# Tuning a nanobody against a bacterial glutaredoxin-like domain

The target is a bacterial glutaredoxin-like domain.

Target sequence: MTSSAADVPARVLVLTRVGCHLCDEALRVVAEVCAETGDTWVARDIDEDPDLRARFTDEVPVTFVDGRQHDFWRVDAARLRQALTEPGLRPA

Starting nanobody, numbered sequentially along the chain: QLQLVESGGGLVQAGGSLRLSCTASGSTSDMGWFRQGPGKEREFVAVIDNGGGRTYYVDSVKGRFTISRDNAKNTLYLQMNSLKSEDTAVYYCAAKASYDIGKAYWGKGTRVTVSS

All structures and effects here come from computation, not from experiment.

## Round 1: D30R, I101H and A104V

How do the binder substitutions D30R, I101H and A104V affect binding? Very negatively, the prediction says. In the parent, meaning the best design so far, D30 forms a salt bridge with target R74, I101 rests on target R79, and A104 lies against target F72 and W73. The variant has no reliable binding pose. Arginine may repel target R74, but any of the three changes could be responsible.

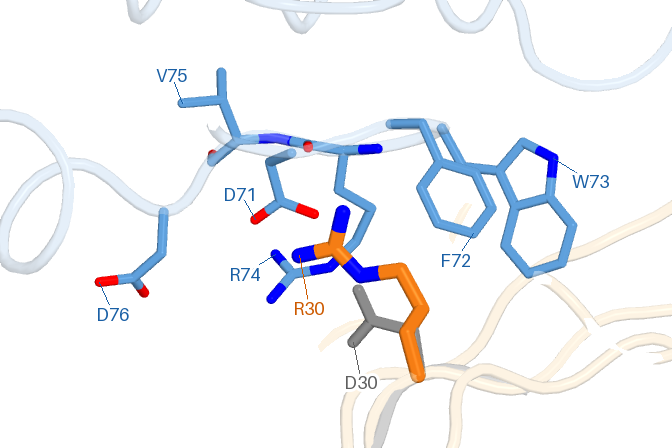
D30R, overlaid on the parent's pose near target W73 and R74, with the old side chain gray, the new one orange and target residues blue. Only one of the repeated predictions is pictured each time, with dashes for its possible hydrogen bonds; the text goes by what most predictions agree on, which may be fewer bonds.

## Round 2: D30T, R54K and K103S

Are D30T, R54K and K103S good or bad for binding? Very bad, as modelled, and the binder cannot be placed with confidence. K54 keeps the positive charge that sat near target R74, and K103 only grazed target F72, so losing the D30 salt bridge is a plausible cause.

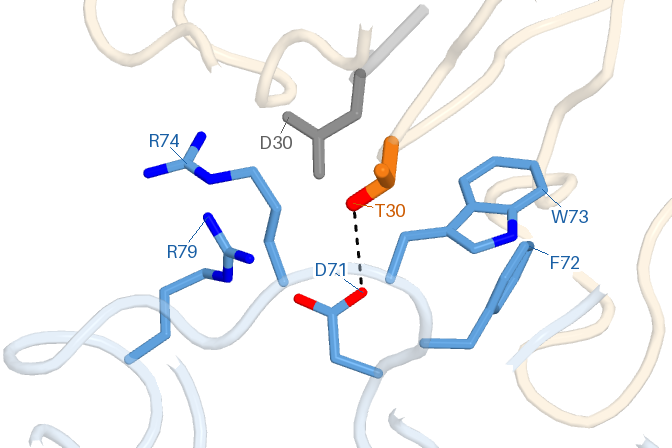
D30T, shown with target W73 and R74.

## Round 3: K96F

Is K96F worth synthesizing for tighter binding? No, it is predicted to bind far worse. The parent's lysine pairs with target D71, hydrogen-bonds to the backbone of target F72, and lies along target F72 and W73. Phenylalanine offers neither the charge nor the hydrogen-bond donor, which probably explains why no convincing pose emerges.

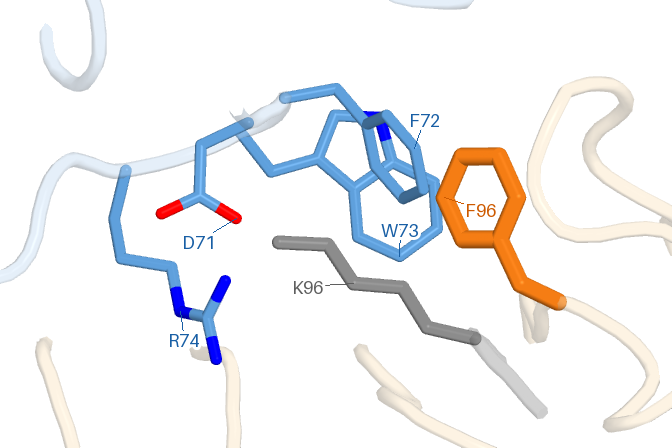
K96F, shown with target D71, F72 and W73.

## Round 4: D49E, A94F and A104I

What is the impact of D49E, A94F and A104I? Strongly negative in the prediction, leaving the pose uncertain. In the parent, D49 touches target R74 and both alanines sit against target W73. All three side chains grow, so crowding is a reasonable guess.

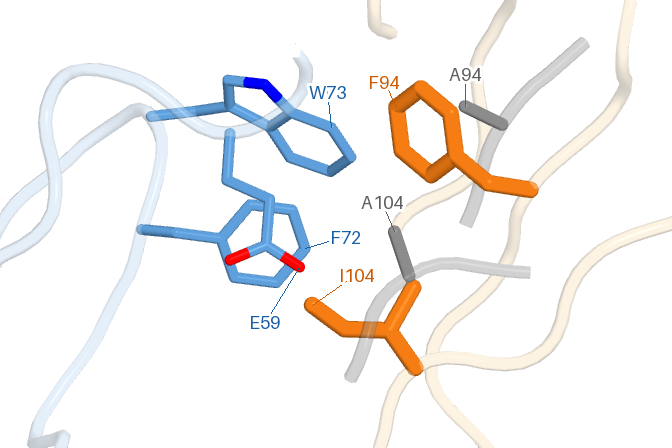
A104I and A94F, shown with target E59, F72 and W73.

## Round 5: A104P

Is A104P good or bad for binding? Good, according to the prediction, and this variant becomes the parent. Proline keeps alanine's contacts with target F72 and W73 and also reaches target E59, although binder I101 slips off target R79. Its compact ring may fill the space while stiffening the binder's loop.

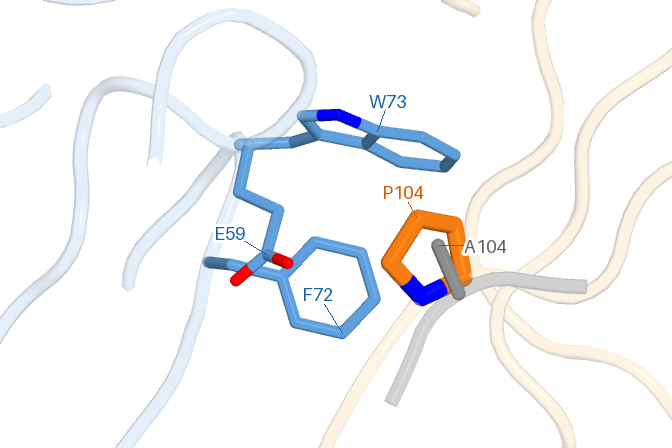
A104P beside target E59, F72 and W73.

## Round 6: D49S, K96R and G102A

Is a variant with D49S, K96R and G102A worth making? No, it is expected to bind worse. R96 still pairs with target D71, but loses the hydrogen bond to target F72 and brings its charge near target R79, which may be the main cost. A102 keeps a backbone hydrogen bond to target Q69, S49 hardly reaches target R74, and binder V47 leaves target L22.

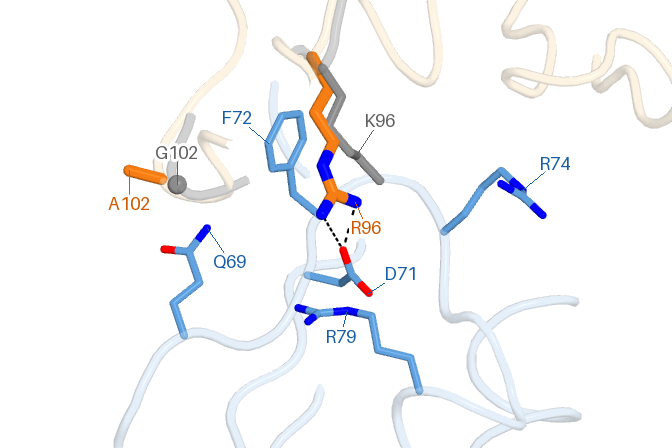
K96R and G102A, shown with target Q69, D71, F72 and R79.

## Round 7: P104T

How does P104T affect binding? The computed effect is strongly negative. Threonine still meets target F72 and W73 and even hydrogen-bonds to target E59, so the contacts do not explain the drop. Proline's hold on the backbone may be what is missing.

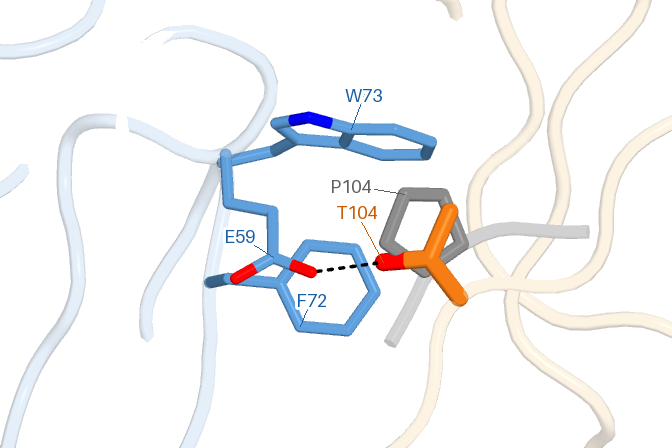
P104T beside target E59, F72 and W73.

## Round 8: D30Y, Y56W and I101V

Do D30Y, Y56W and I101V help or hurt? They hurt predicted binding badly. Y30 stays against target W73 and R74 but cannot form the salt bridge, and W56 trades target E25 for R74. Binder K96 also loses its hydrogen bond to target F72. New contacts from V101 to target Q69, H70 and D71 apparently cannot compensate.

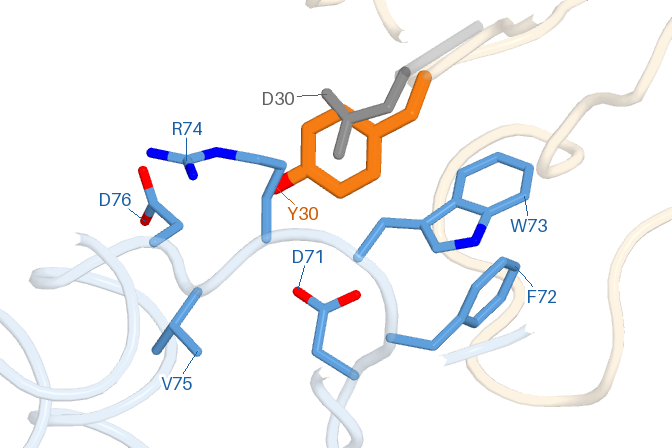
D30Y, shown with target W73 and R74.

## Round 9: G51R, K103G and P104A

Would G51R, K103G and P104A be worth synthesizing together? No, the modelled binding is weaker. R51 finds no lasting partner and G103 only brushes the target. A104 gives up packing against target E59, and binder G102 loses its hydrogen bond to target Q69. That fits a role for proline, without isolating it.

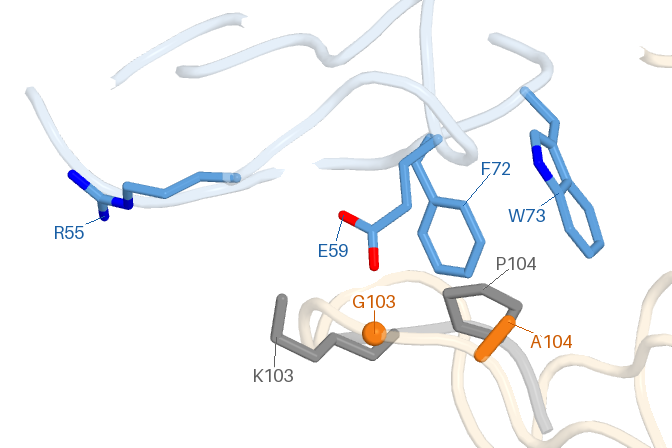
P104A and K103G, shown with target E59, F72 and W73.

## Round 10: P104V

What does P104V do to binding? It is predicted to weaken it greatly. Valine touches target E59, F72 and W73 just as proline does, so the contacts give no explanation. Like threonine, it branches close to the backbone and lacks proline's ring, suggesting that shape matters more here than hydrophobicity.

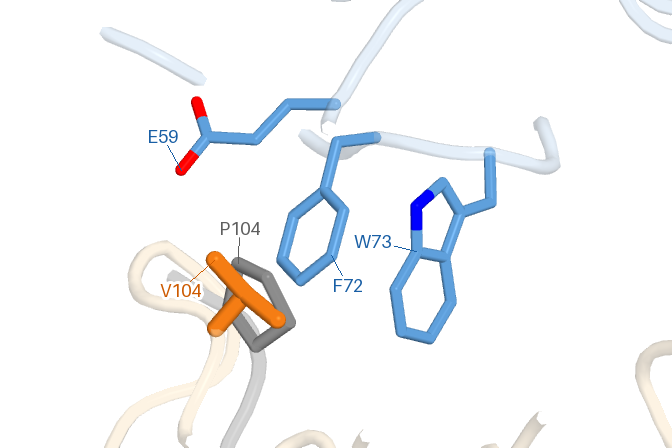
P104V beside target E59, F72 and W73.

## Round 11: I101A

Is I101A good or bad for binding? Neither, as computed, so the parent stays. Isoleucine only skims target H70, D71, F72 and R79, and alanine is similarly loose against target Q69 and F72. There seems to be little packing to lose.

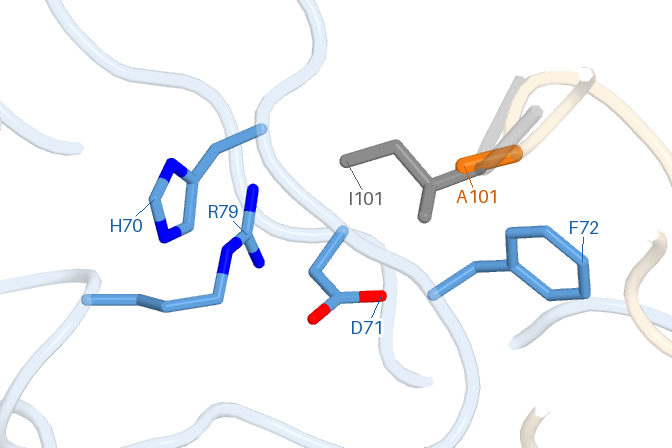
I101A, shown with target H70, D71, F72 and R79.

## Round 12: V47T

Is V47T worth making for tighter binding? No, it is predicted to bind worse. Threonine keeps the contact with target L22, and both it and the backbone of binder R54 gain hydrogen bonds to target R74. Those gains do not explain a loss, but burying a hydroxyl beside leucine may cost more than they repay.

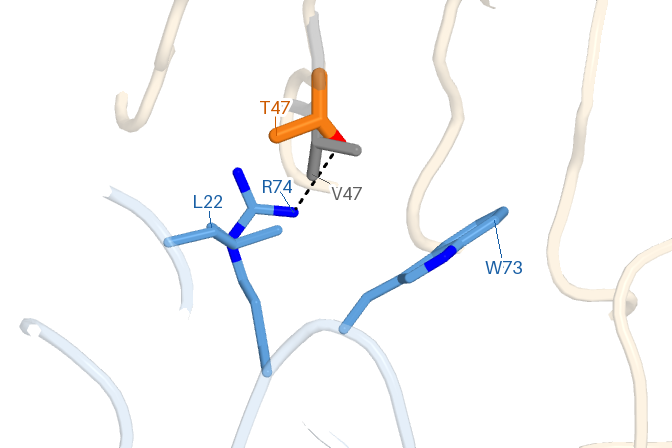
V47T, shown with target L22, W73 and R74.

## Round 13: D49S, I101R and G102L

What is the impact of D49S, I101R and G102L? Positive in the prediction, and all three pass into the new parent. L102 keeps the backbone hydrogen bond to target Q69 and adds packing against it. R101 lies against target R79 despite their like charges, while S49 largely withdraws from target R74. The added packing may drive the gain, though no substitution is tested alone.

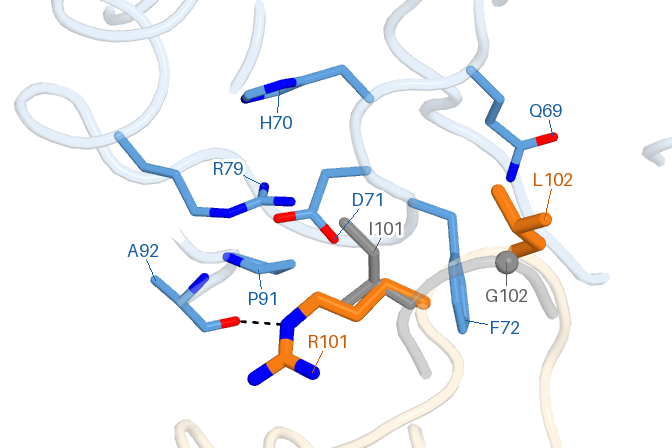
I101R and G102L, shown with target Q69 and R79.

## Round 14: R54E

Is R54E good or bad for binding? Neither, by prediction, and it is not kept. R54 sits near the like charges of target R28 and R74, whereas glutamate forms a salt bridge with the latter. The contacts do not explain why this brings no gain.

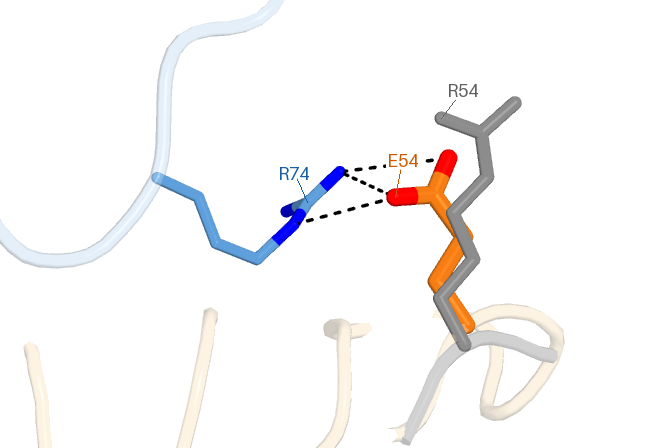
R54E beside target R74.

## Round 15: G51S

Is G51S worth synthesizing? Probably not, since modelled binding looks unchanged, and the parent stays. Neither glycine nor serine makes a lasting contact with the target.

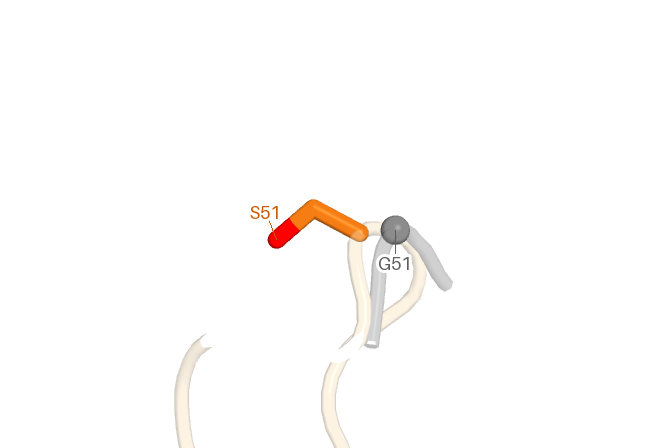
G51S, with no target residue close enough to draw.

## Round 16: K96H, R101D and L102M

How do K96H, R101D and L102M affect binding? Very negatively, as computed, with no dependable pose. Histidine is shorter than lysine and mostly neutral, so it probably cannot maintain the salt bridge to target D71. That echoes K96F, though disturbed packing on target R79 and Q69 could contribute.

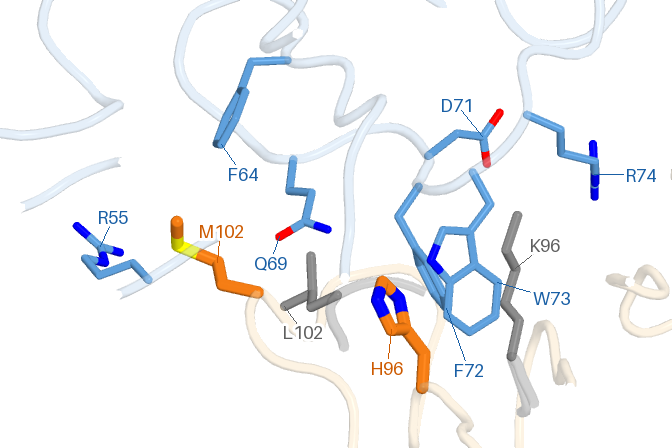
L102M and K96H, shown with target Q69, D71, F72 and W73.

## Round 17: D30W, S49Y and P104I

Are D30W, S49Y and P104I good or bad for binding? Very bad in the prediction, which settles on no trustworthy pose. The variant removes the acid that pairs with target R74, adds bulky rings at positions near that arginine, and replaces the proline against target F72 and W73. Any of these could matter.

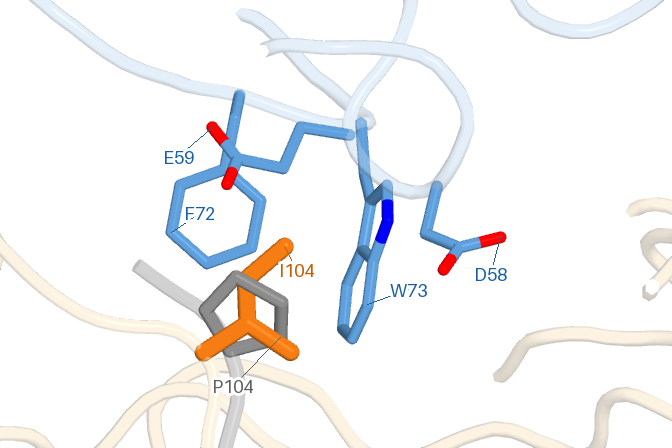
P104I, overlaid on the parent's pose near target E59, F72 and W73.

## The resulting design

The best design carries A104P from round 5 and D49S, I101R and G102L from round 13. It is predicted to bind far better than the start, with moderate confidence in the modelled interface.

Final sequence: QLQLVESGGGLVQAGGSLRLSCTASGSTSDMGWFRQGPGKEREFVAVISNGGGRTYYVDSVKGRFTISRDNAKNTLYLQMNSLKSEDTAVYYCAAKASYDRLKPYWGKGTRVTVSS

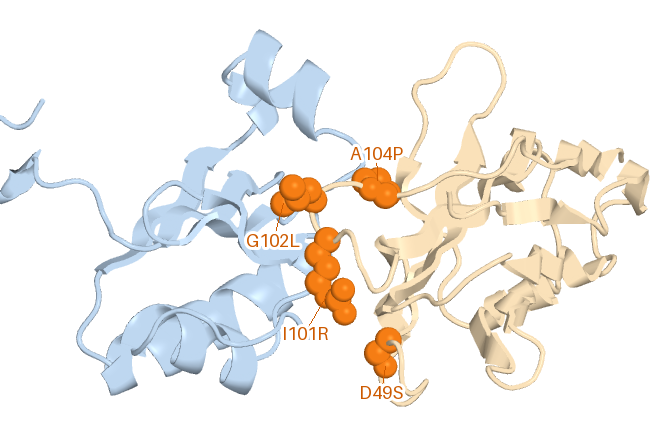
The final complex, with the target pale blue, the binder pale orange and side chains that differ from the start as orange spheres.

## What this target wants

The predictions favor a binder that grips the target from Q69 to R74. The clearest preferences are lysine at binder position 96, engaging target D71 and the F72 backbone, and proline at 104, against target E59, F72 and W73. Valine is favored over polar threonine at 47, where it joins binder F44 and Y56 around target L22.

Evidence from combined substitutions is less certain, but supports aspartate at 30 facing target R74, a small residue at 94 beside target W73, and arginine at 101 with leucine at 102 against target R79 and Q69. Binder F34, R42 and W106 contact target D58, but their importance is untested.

The predictions argue against replacing binder K96, putting threonine or valine at 104, or giving up the acid at 30. They also caution against trusting a new polar contact for its own sake: the hydrogen bonds from binder T47 and T104 and the salt bridge from binder E54 all fail to improve predicted binding.